Interviewer: The target is a YolD-like family protein from Bacillales, and the binder is a 74-residue minibinder.
Target sequence: MQKSYTRWHGLFVSEHPSPATDEPIIDPQPLLSASERRDIHEMLAIAFERKCPVFIQSWQDRHFHYHRGTIRQIDEEQEILIYLDPFGEWPLSLNTITSVHMLE
Starting binder sequence: MFFKFFFFLDYLEKKLRNYLREQMRFLYKMYKSQKNEGDDDPPESFHTAYKDVRRDVREKLRAFLDKEFKKKKK

Backbone model:
């Protein structure tokens, strides 16, 4: 049985009101276990092999980032993934990825 | 030259609109699948994701435009 997704982060963050100040809301930093990271790498490899489009969530600079496209290259030594979307090819650091979904 | 730029901007606008729509449709689907029964949409968390997606697209557009401007410089 193949997994088509990993756990999403940040969508069920507490909605409690901010303090009286107008502080910006910052997404919580996700904590990934070693097994979760392994699942992400495995799913990326499968999606690359099958040329299946993916939807990827990453965490960088205190924000989530969202990527949608087809994996062109996985470089394990550099820890970089290259994906193609309508705007071109983009690098994405593997260690910033927090969630992956294969789009059928 | 000026007409090429306008046509290029129109093309980019269509690509941006379609990309944003697909991103937000998927995020909304994921949000609904994680939401427990009975909860209202928490507009703050979805709004934050929308802002993050817009920012990512702007950065990609900026990078794309920078490349195009270098091409025009012979």
């Amino acid at each position: 049985m193949q997994k088509s997704y990993t756990r999403w982060h940040g969508l069920f963050v507490s909605e409690h009101p901010s303090p009286a100040t107008d502080e910006p809301i910052i997404d919580p930093q996700p904590l990934l276990s070693a097994s979760e990271r392994r699942d992400i790498h495995e799913m990326l490899a499968i999606a690359f092999e099958r040329k299946c489009p993916v939807f990827i969530q990453s965490w960088q600079d205190r924000h989530f980032h969202y990527h949608r496209g087809t994996i062109r290259q996985i470089d394990e030594e550099q820890e970089i993934l290259i994906y193609l979307d309508p705007f071109g090819e983009w690098p994405l650091s593997l260690n910033t990825i927090t969630s992956v979904h294969m789009l059928e | 030259m000026f007409f090429k730029f306008f046509f290029f901007l129109d093309y980019l606008e269509k690509k941006l609109r379609n990309y944003l729509r697909e991103q937000m449709r998927f995020l909304y689907k994921m949000y609904k699948s994680q939401k427990n029964e009975g909860d209202d949409d928490p507009p703050e968390s979805f709004h934050t994701a929308y802002k993050d997606v817009r920012r990512d697209v702007r950065e990609k557009l900026r990078a794309f435009l920078d490349k195009e401007f270098k091409k025009k410089k012979k």
Every structure and outcome we discuss is computed, not measured: a structure prediction model scored each interface, and each edit is judged by how those scores compare. The first round edits K60 to isoleucine, K60I. What is K60 doing beforehand?

Designer: K60 sits on the binder's second helix. It hydrogen-bonds to the target's Y83, forms a salt bridge with the target's D85 and rests against the target's W90. K60I is predicted to impair binding, and by a large margin, so the starting design stays the best design so far. The model no longer finds a placement it trusts, which leaves no new contacts to read. A likely reason is that isoleucine has neither charge nor hydrogen-bonding ability, so D85 and Y83 lose their partner.

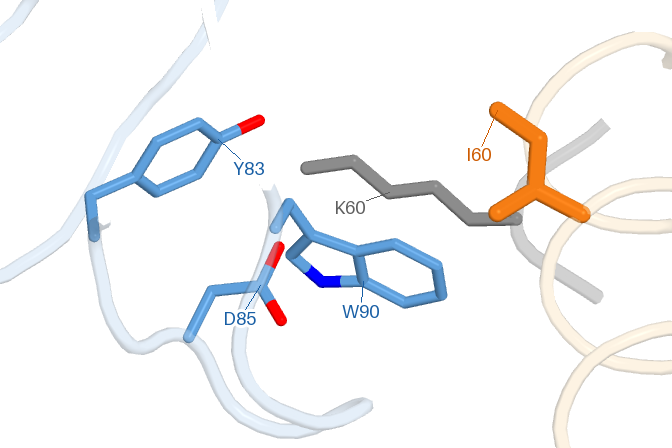
K60I, with the old side chain in gray, the new one in orange and the target's Y83, D85 and W90 in blue, laid onto the earlier design's pose. In every panel, a dashed line is a polar contact in that particular model; the text follows the consensus of the predictions, so the two can differ.

Interviewer: Next is Q23S, on the first helix. What does the glutamine touch?

Designer: Q23 lies against two target residues, F55 and R68. Swapping it for serine is predicted to improve binding plainly, so Q23S is carried forward and becomes part of the best design so far. S23 keeps its contact with F55 and gives up the one with R68. Elsewhere, the binder's S45 gains a hydrogen bond to the backbone of the target's V13, while Q34 lets go of W8. Perhaps a smaller polar residue simply fits better beside F55, though the contacts alone don't prove it.

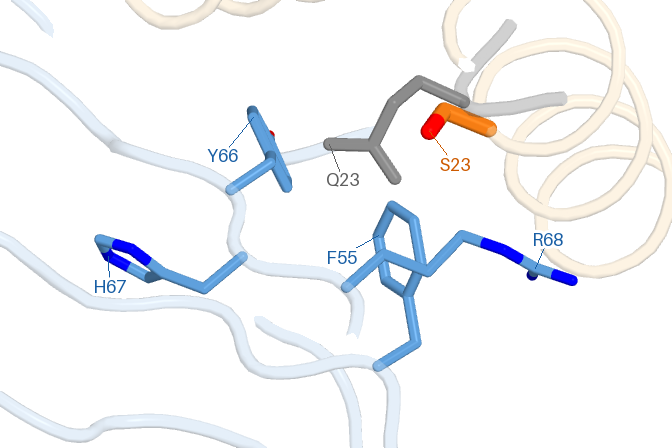
Q23S, shown with the target's F55, Y66, H67 and R68.

Interviewer: With S23 in place, the next round tries M30F, also on helix 1. What is the methionine's role?

Designer: M30 packs against the target's W8 and F12, so this is a greasy side chain among aromatic rings. One might expect phenylalanine to feel at home there. Yet M30F is predicted to impair binding, a plain step down, and the methionine stays. F30 still meets W8 but loses F12. Nearby, the binder's Y31 and Q34 also lose F12, and S45 loses a hydrogen bond to the backbone of L11. The likely reason is shape: methionine is flexible and can thread between rings, while phenylalanine is rigid.

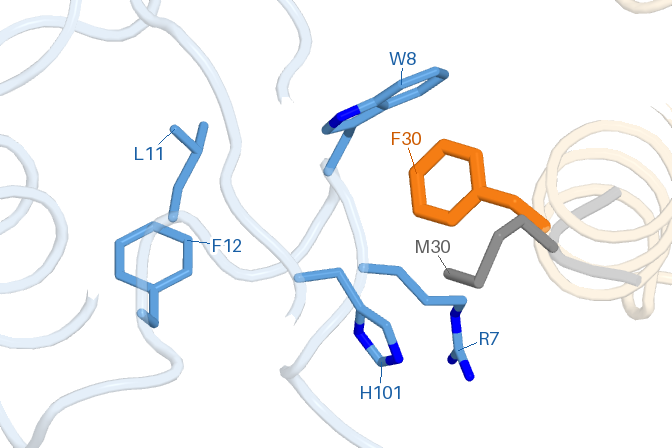
M30F, shown with the target's R7, W8, L11, F12 and H101.

Interviewer: Now back to position 60, this time with K60R. One positive charge replaces another. What is at stake?

Designer: In the best design so far, K60 hydrogen-bonds to Y83, pairs with D85 and packs against Y83, F87 and W90, all on the target. Changing it to arginine is predicted to improve binding, again plainly, and R60 is kept. The hydrogen bond to Y83, the salt bridge to D85 and the contact with W90 all survive. Some packing goes, including Y19 on F87 and L27 on Y66, and the binder's D52 no longer sits close to the like-charged D27. The contact list doesn't fully explain the gain. One inference is that arginine's wider charged group suits a spot offering both an acid and a polar partner.

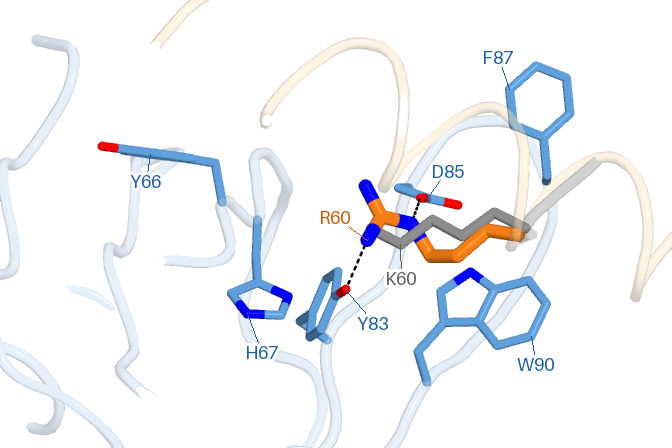
K60R, shown with the target's Y66, H67, Y83, D85, F87 and W90.

Interviewer: The next edit is D56T, one turn earlier on helix 2. What does the aspartate hold?

Designer: D56 hydrogen-bonds to the target's H65 and to the backbone of Y66, and it also packs on H65. With threonine there, the model loses confidence in any bound arrangement, and the edit is predicted to impair binding severely. D56 stays. Threonine can still form hydrogen bonds, so polarity alone isn't enough here. It has no negative charge, though, and its shape differs, so it probably can't stand in for aspartate beside H65 and the Y66 backbone.

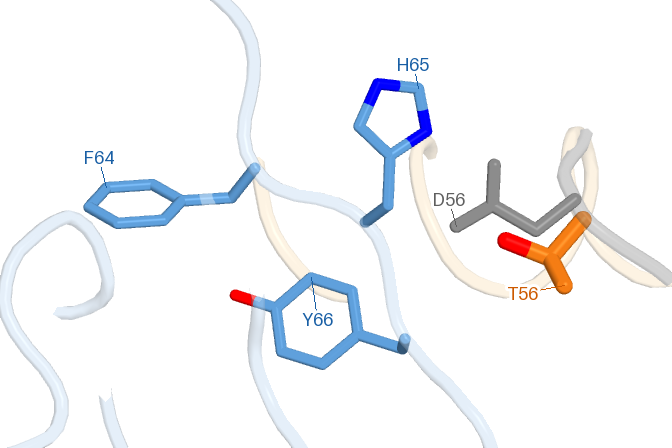
D56T, laid onto the earlier design's pose, with the target's F64, H65 and Y66.

Interviewer: Then V57I, right next door. That adds a single carbon to a greasy side chain. What does the valine touch?

Designer: Only F87 of the target. Small as the change looks, V57I is predicted to impair binding by a large margin, and the valine is retained. The whole pose shifts, and I57 ends up with no lasting hold on the target. R60 picks up a hydrogen bond to H67, but F26 and M30 both lose W8, and Y31 loses F12. The inference is that there is little spare room at 57, so extra bulk pushes the binder out of place.

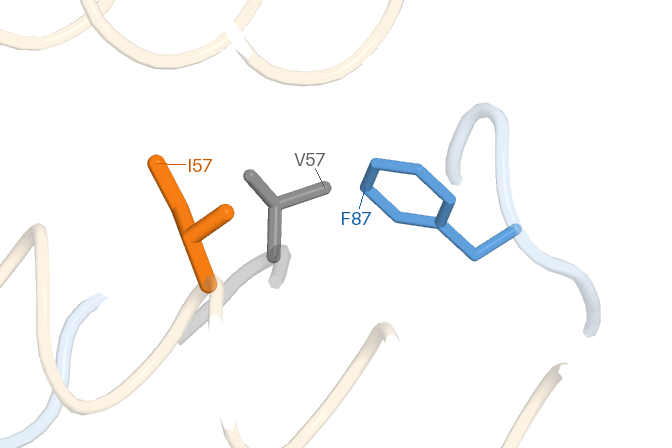
V57I, shown with the target's F87.

Interviewer: Y19F on helix 1 removes one hydroxyl group and leaves the ring. What did that tyrosine do?

Designer: Y19 hydrogen-bonds to the backbone of the target's R68 and packs against R68 and P86. Binding is predicted to be strongly impaired by Y19F, so the tyrosine remains. F19 keeps both packing contacts and loses the hydrogen bond. L27 gains contacts with W8 and Y66, while E22 drops its contact with R68. Since the ring still packs as before, the missing hydroxyl is the most likely cause.

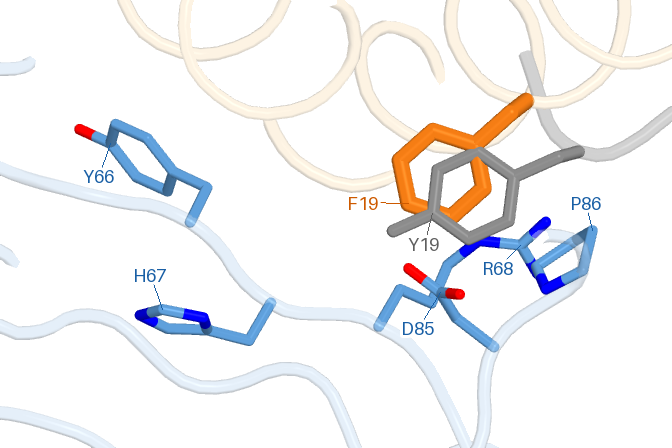
Y19F, shown with the target's Y66, H67, R68, D85 and P86.

Interviewer: Y31R swaps an aromatic ring for a long positive side chain. Where does Y31 sit?

Designer: Near the end of helix 1, packed against the target's F12. The swap is predicted to impair binding heavily, and Y31 is kept. On paper, R31 reaches more, touching both L11 and F12. L27 also gains W8 and Y66, and Q34 gains a hydrogen bond to the backbone of W8. Against that, S45 loses both its hydrogen bond to L11's backbone and its contact with F12, and E22 loses R68. A fair inference is that a charged group is costly against such a greasy patch, so more contacts need not mean a better interface.

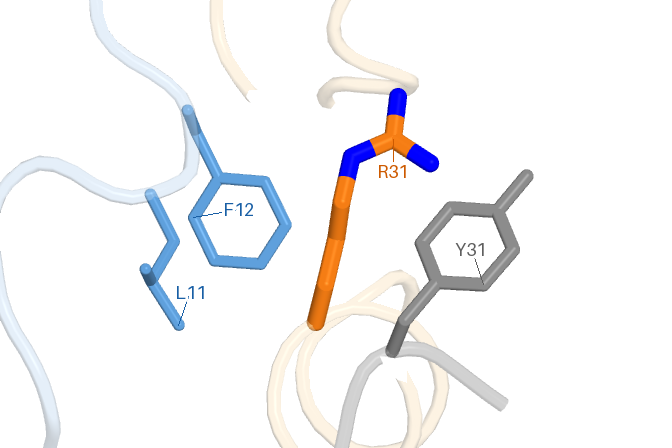
Y31R, shown with the target's L11 and F12.

Interviewer: Position 57 again, now with V57P. The valine still leans on F87?

Designer: Yes, F87 is its one target contact in the best design so far. Proline there leaves the model without a convincing bound pose, and V57P is predicted to impair binding by a wide margin. Valine holds its place. Here the reason probably lies in the binder itself: proline tends to break or kink a helix, and 57 is in the middle of helix 2, among the residues that face the target.

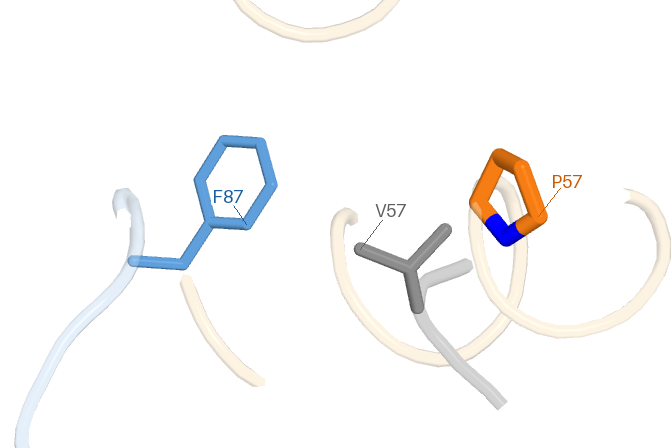
V57P, laid onto the earlier design's pose, with the target's F87.

Interviewer: F46H is near the start of helix 2. What does the phenylalanine contribute?

Designer: Very little directly, just a marginal contact with the target's L11. Even so, F46H is predicted to impair binding, a plain loss rather than a collapse, so F46 stays. H46 has the same marginal contact. Other residues even gain: L27 meets W8 and Y66, and Q34 hydrogen-bonds to W8's backbone. The contacts therefore don't explain the result. Histidine is more polar than phenylalanine, which may matter near L11, but that is a guess.

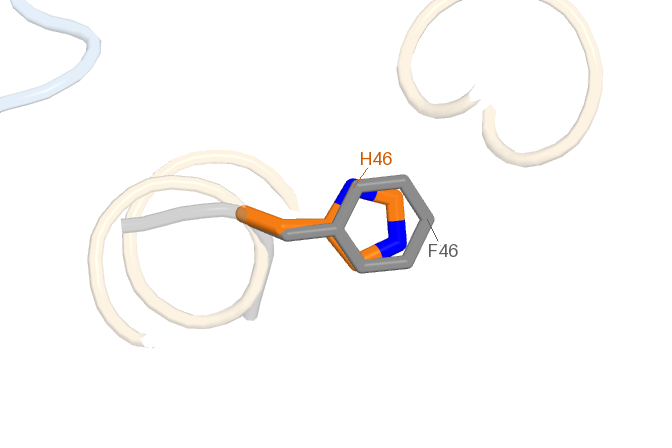
F46H, where no target residue is close enough to be drawn.

Interviewer: Position 23 returns with S23R. What would the arginine be replacing?

Designer: The serine from the earlier round, which packs on the target's F55. S23R is predicted to impair binding drastically, with no bound pose the model can stand behind, so S23 remains. Arginine is far larger than serine, and it brings a positive charge to a spot where the original glutamine touched the target's R68, also positive. Crowding, repulsion or both would fit the outcome.

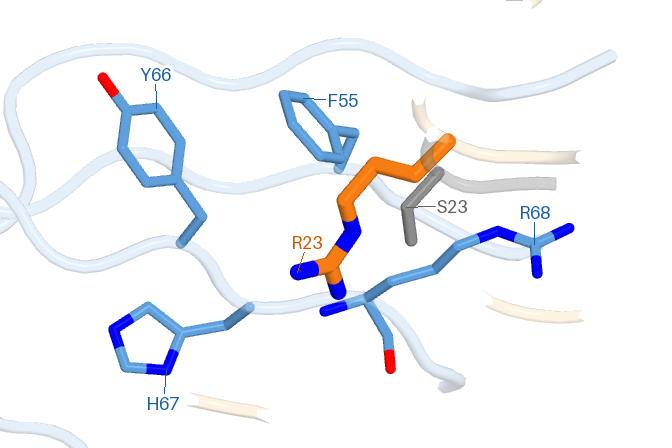
S23R, shown with the target's F55, Y66, H67 and R68.

Interviewer: F64Y, toward the end of helix 2, adds a hydroxyl to a ring. What is the ring resting on?

Designer: On F87 of the target. Tyrosine in its place is predicted to leave binding about where it was, so the phenylalanine is kept. Y64 packs on F87 just as F64 did, and no other contact changes. The ring seems to be what counts, with the added hydroxyl neither helping nor hurting.

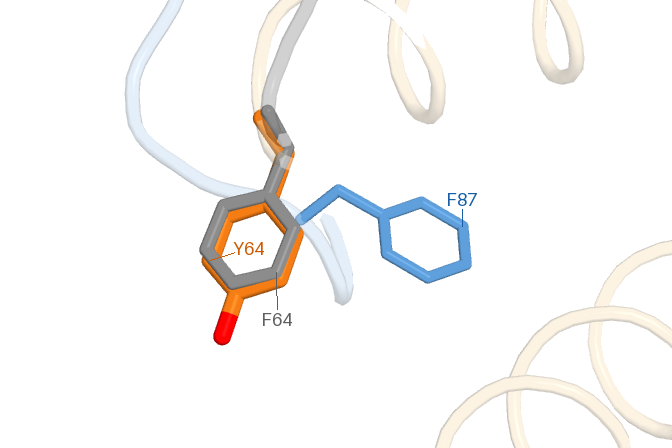
F64Y, shown with the target's F87.

Interviewer: L61K puts a charge where there was a greasy side chain, again on helix 2. What does L61 touch?

Designer: F87 once more. Despite the added charge, L61K is predicted to improve binding plainly, and K61 joins the best design so far. It still packs on F87, but the pose shifts around it. Y31 and Q34 now pack on W8, and S33 hydrogen-bonds to H9. In exchange, K15 loses F87, S23 loses F55 and F26 loses W8. Lysine's long greasy stem can lie along a ring while its charged end stays in water, which may be why it is tolerated. With so much moving at once, the source of the gain is unclear.

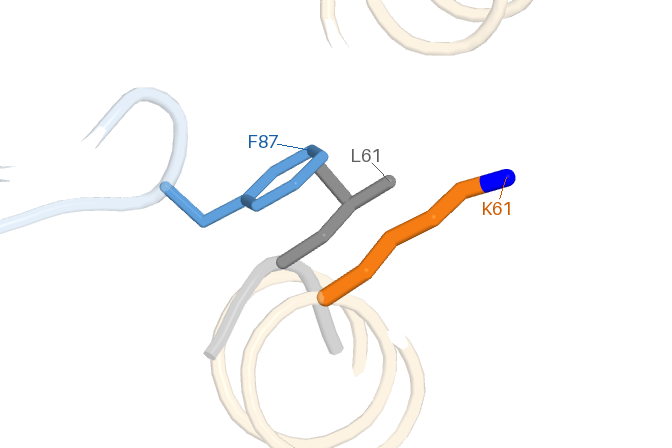
L61K, shown with the target's F87.

Interviewer: On helix 1, L27Y trades leucine for a larger aromatic. What is the leucine's contact?

Designer: L27 packs on the target's F55. The tyrosine version is predicted to impair binding by a large margin and yields no dependable pose, so leucine stays. Tyrosine is bulkier and carries a polar hydroxyl, and the likeliest reading is that the space beside F55 doesn't accommodate it.

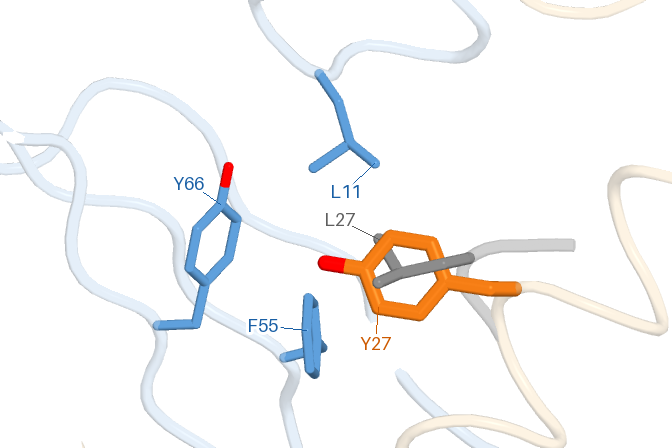
L27Y, shown with the target's L11, F55 and Y66.

Interviewer: L16I keeps the same atoms and only moves the branch. What does L16 do?

Designer: It packs on F87 from helix 1. L16I is predicted to impair binding, plainly though not drastically, and L16 is retained. I16 still touches F87, and R60 now does too. D52 moves away from the like-charged D27, which ought to help if anything, but R55 loses a hydrogen bond to H65. That loss may contribute, as may isoleucine's different shape against the ring.

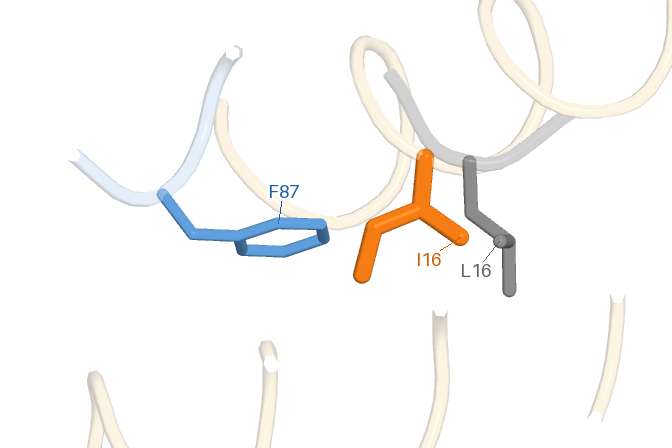
L16I, shown with the target's F87.

Interviewer: R60I takes isoleucine back to position 60, now in place of the arginine. What does R60 hold at this point?

Designer: More than the lysine did at the start. R60 hydrogen-bonds to Y83 and to the backbone of Y66, pairs with D85, and packs on Y83 and W90. Removing all that is predicted to impair binding severely, and the model again has no trusted pose. R60 stays. As with K60I, the loss of charge and hydrogen bonding next to D85 is the natural explanation.

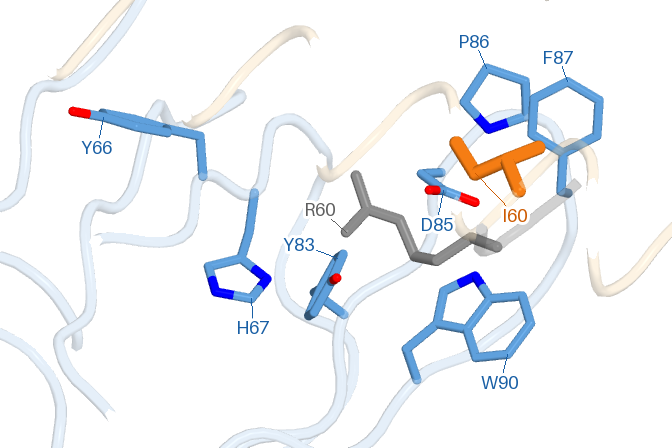
R60I, laid onto the earlier design's pose, with the target's Y66, H67, Y83, D85, P86, F87 and W90.

Interviewer: A63I enlarges a small residue on helix 2. What does the alanine meet?

Designer: The target's W90. Isoleucine is predicted to make no real difference to binding, so alanine stays. I63 packs on W90 as well. Around it, S23 regains F55, F26 regains W8 and Q34 gains F12, while Y31 loses W8 and S33 loses H9. Those gains and losses may roughly cancel.

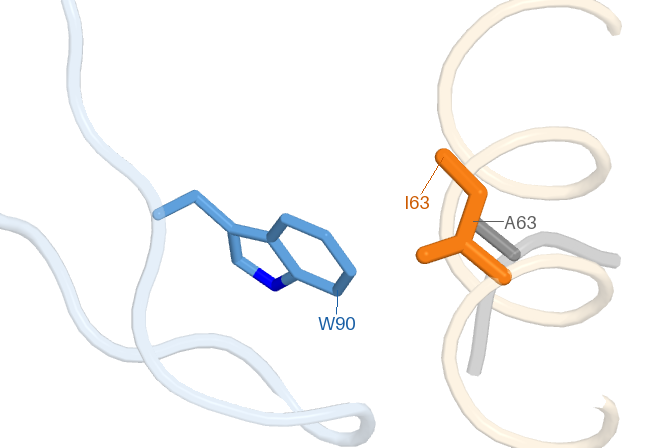
A63I, shown with the target's W90.

Interviewer: And F64H, at the position where tyrosine was tried?

Designer: F64 is still packed on F87. Histidine, too, is predicted to leave binding essentially unchanged, and F64 is kept. H64 packs on F87 and adds a hydrogen bond to that residue's backbone, yet the extra bond brings no visible benefit. It may be offset by histidine being less greasy than phenylalanine.

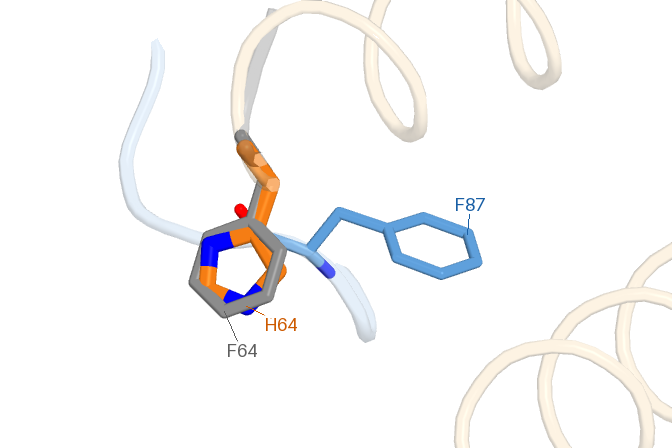
F64H, shown with the target's F87.

Interviewer: So which design finishes as the overall best?

Designer: The one carrying Q23S + K60R + L61K, predicted to bind far better than the start.
Final binder sequence: MFFKFFFFLDYLEKKLRNYLRESMRFLYKMYKSQKNEGDDDPPESFHTAYKDVRRDVRERKRAFLDKEFKKKKK

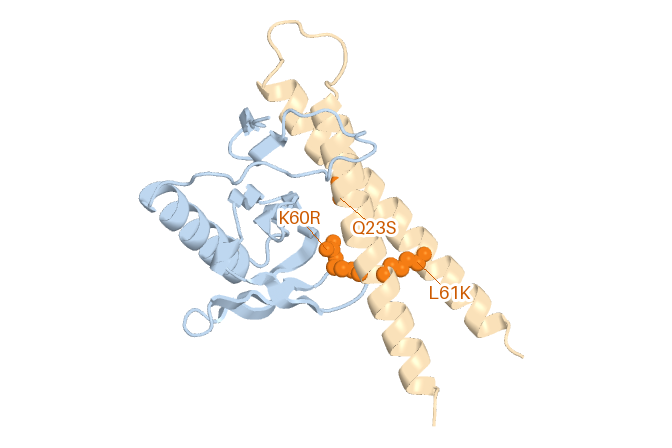
The whole final complex, with the target in pale blue, the binder in pale orange and the side chains that differ from the start as orange spheres.

Interviewer: What does this target want from a binder?

Designer: The predictions favor a positive side chain at 60, best as arginine, to meet D85 and Y83; isoleucine fails there twice. They favor aspartate at 56 for H65 and the Y66 backbone, and tyrosine at 19, whose hydroxyl reaches the R68 backbone.

Around F87, they favor valine at 57, leucine at 16 and an aromatic ring at 64, where phenylalanine, tyrosine and histidine come out alike. Lysine beats leucine at 61, though the pose moved with it. Near F55, a small serine at 23 and a leucine at 27 do best. Toward W8, L11 and F12, methionine at 30, tyrosine at 31 and phenylalanine at 46 are preferred to the one alternative tried at each. Position 63, against W90, accepts alanine or isoleucine.

What to avoid is extra bulk at 57 or 27, proline at 57, and arginine at 23 or 31. Contact counts also mislead: Y31R and F46H gained contacts and still ranked lower. Whether any of these designs truly binds remains unknown until someone tests it.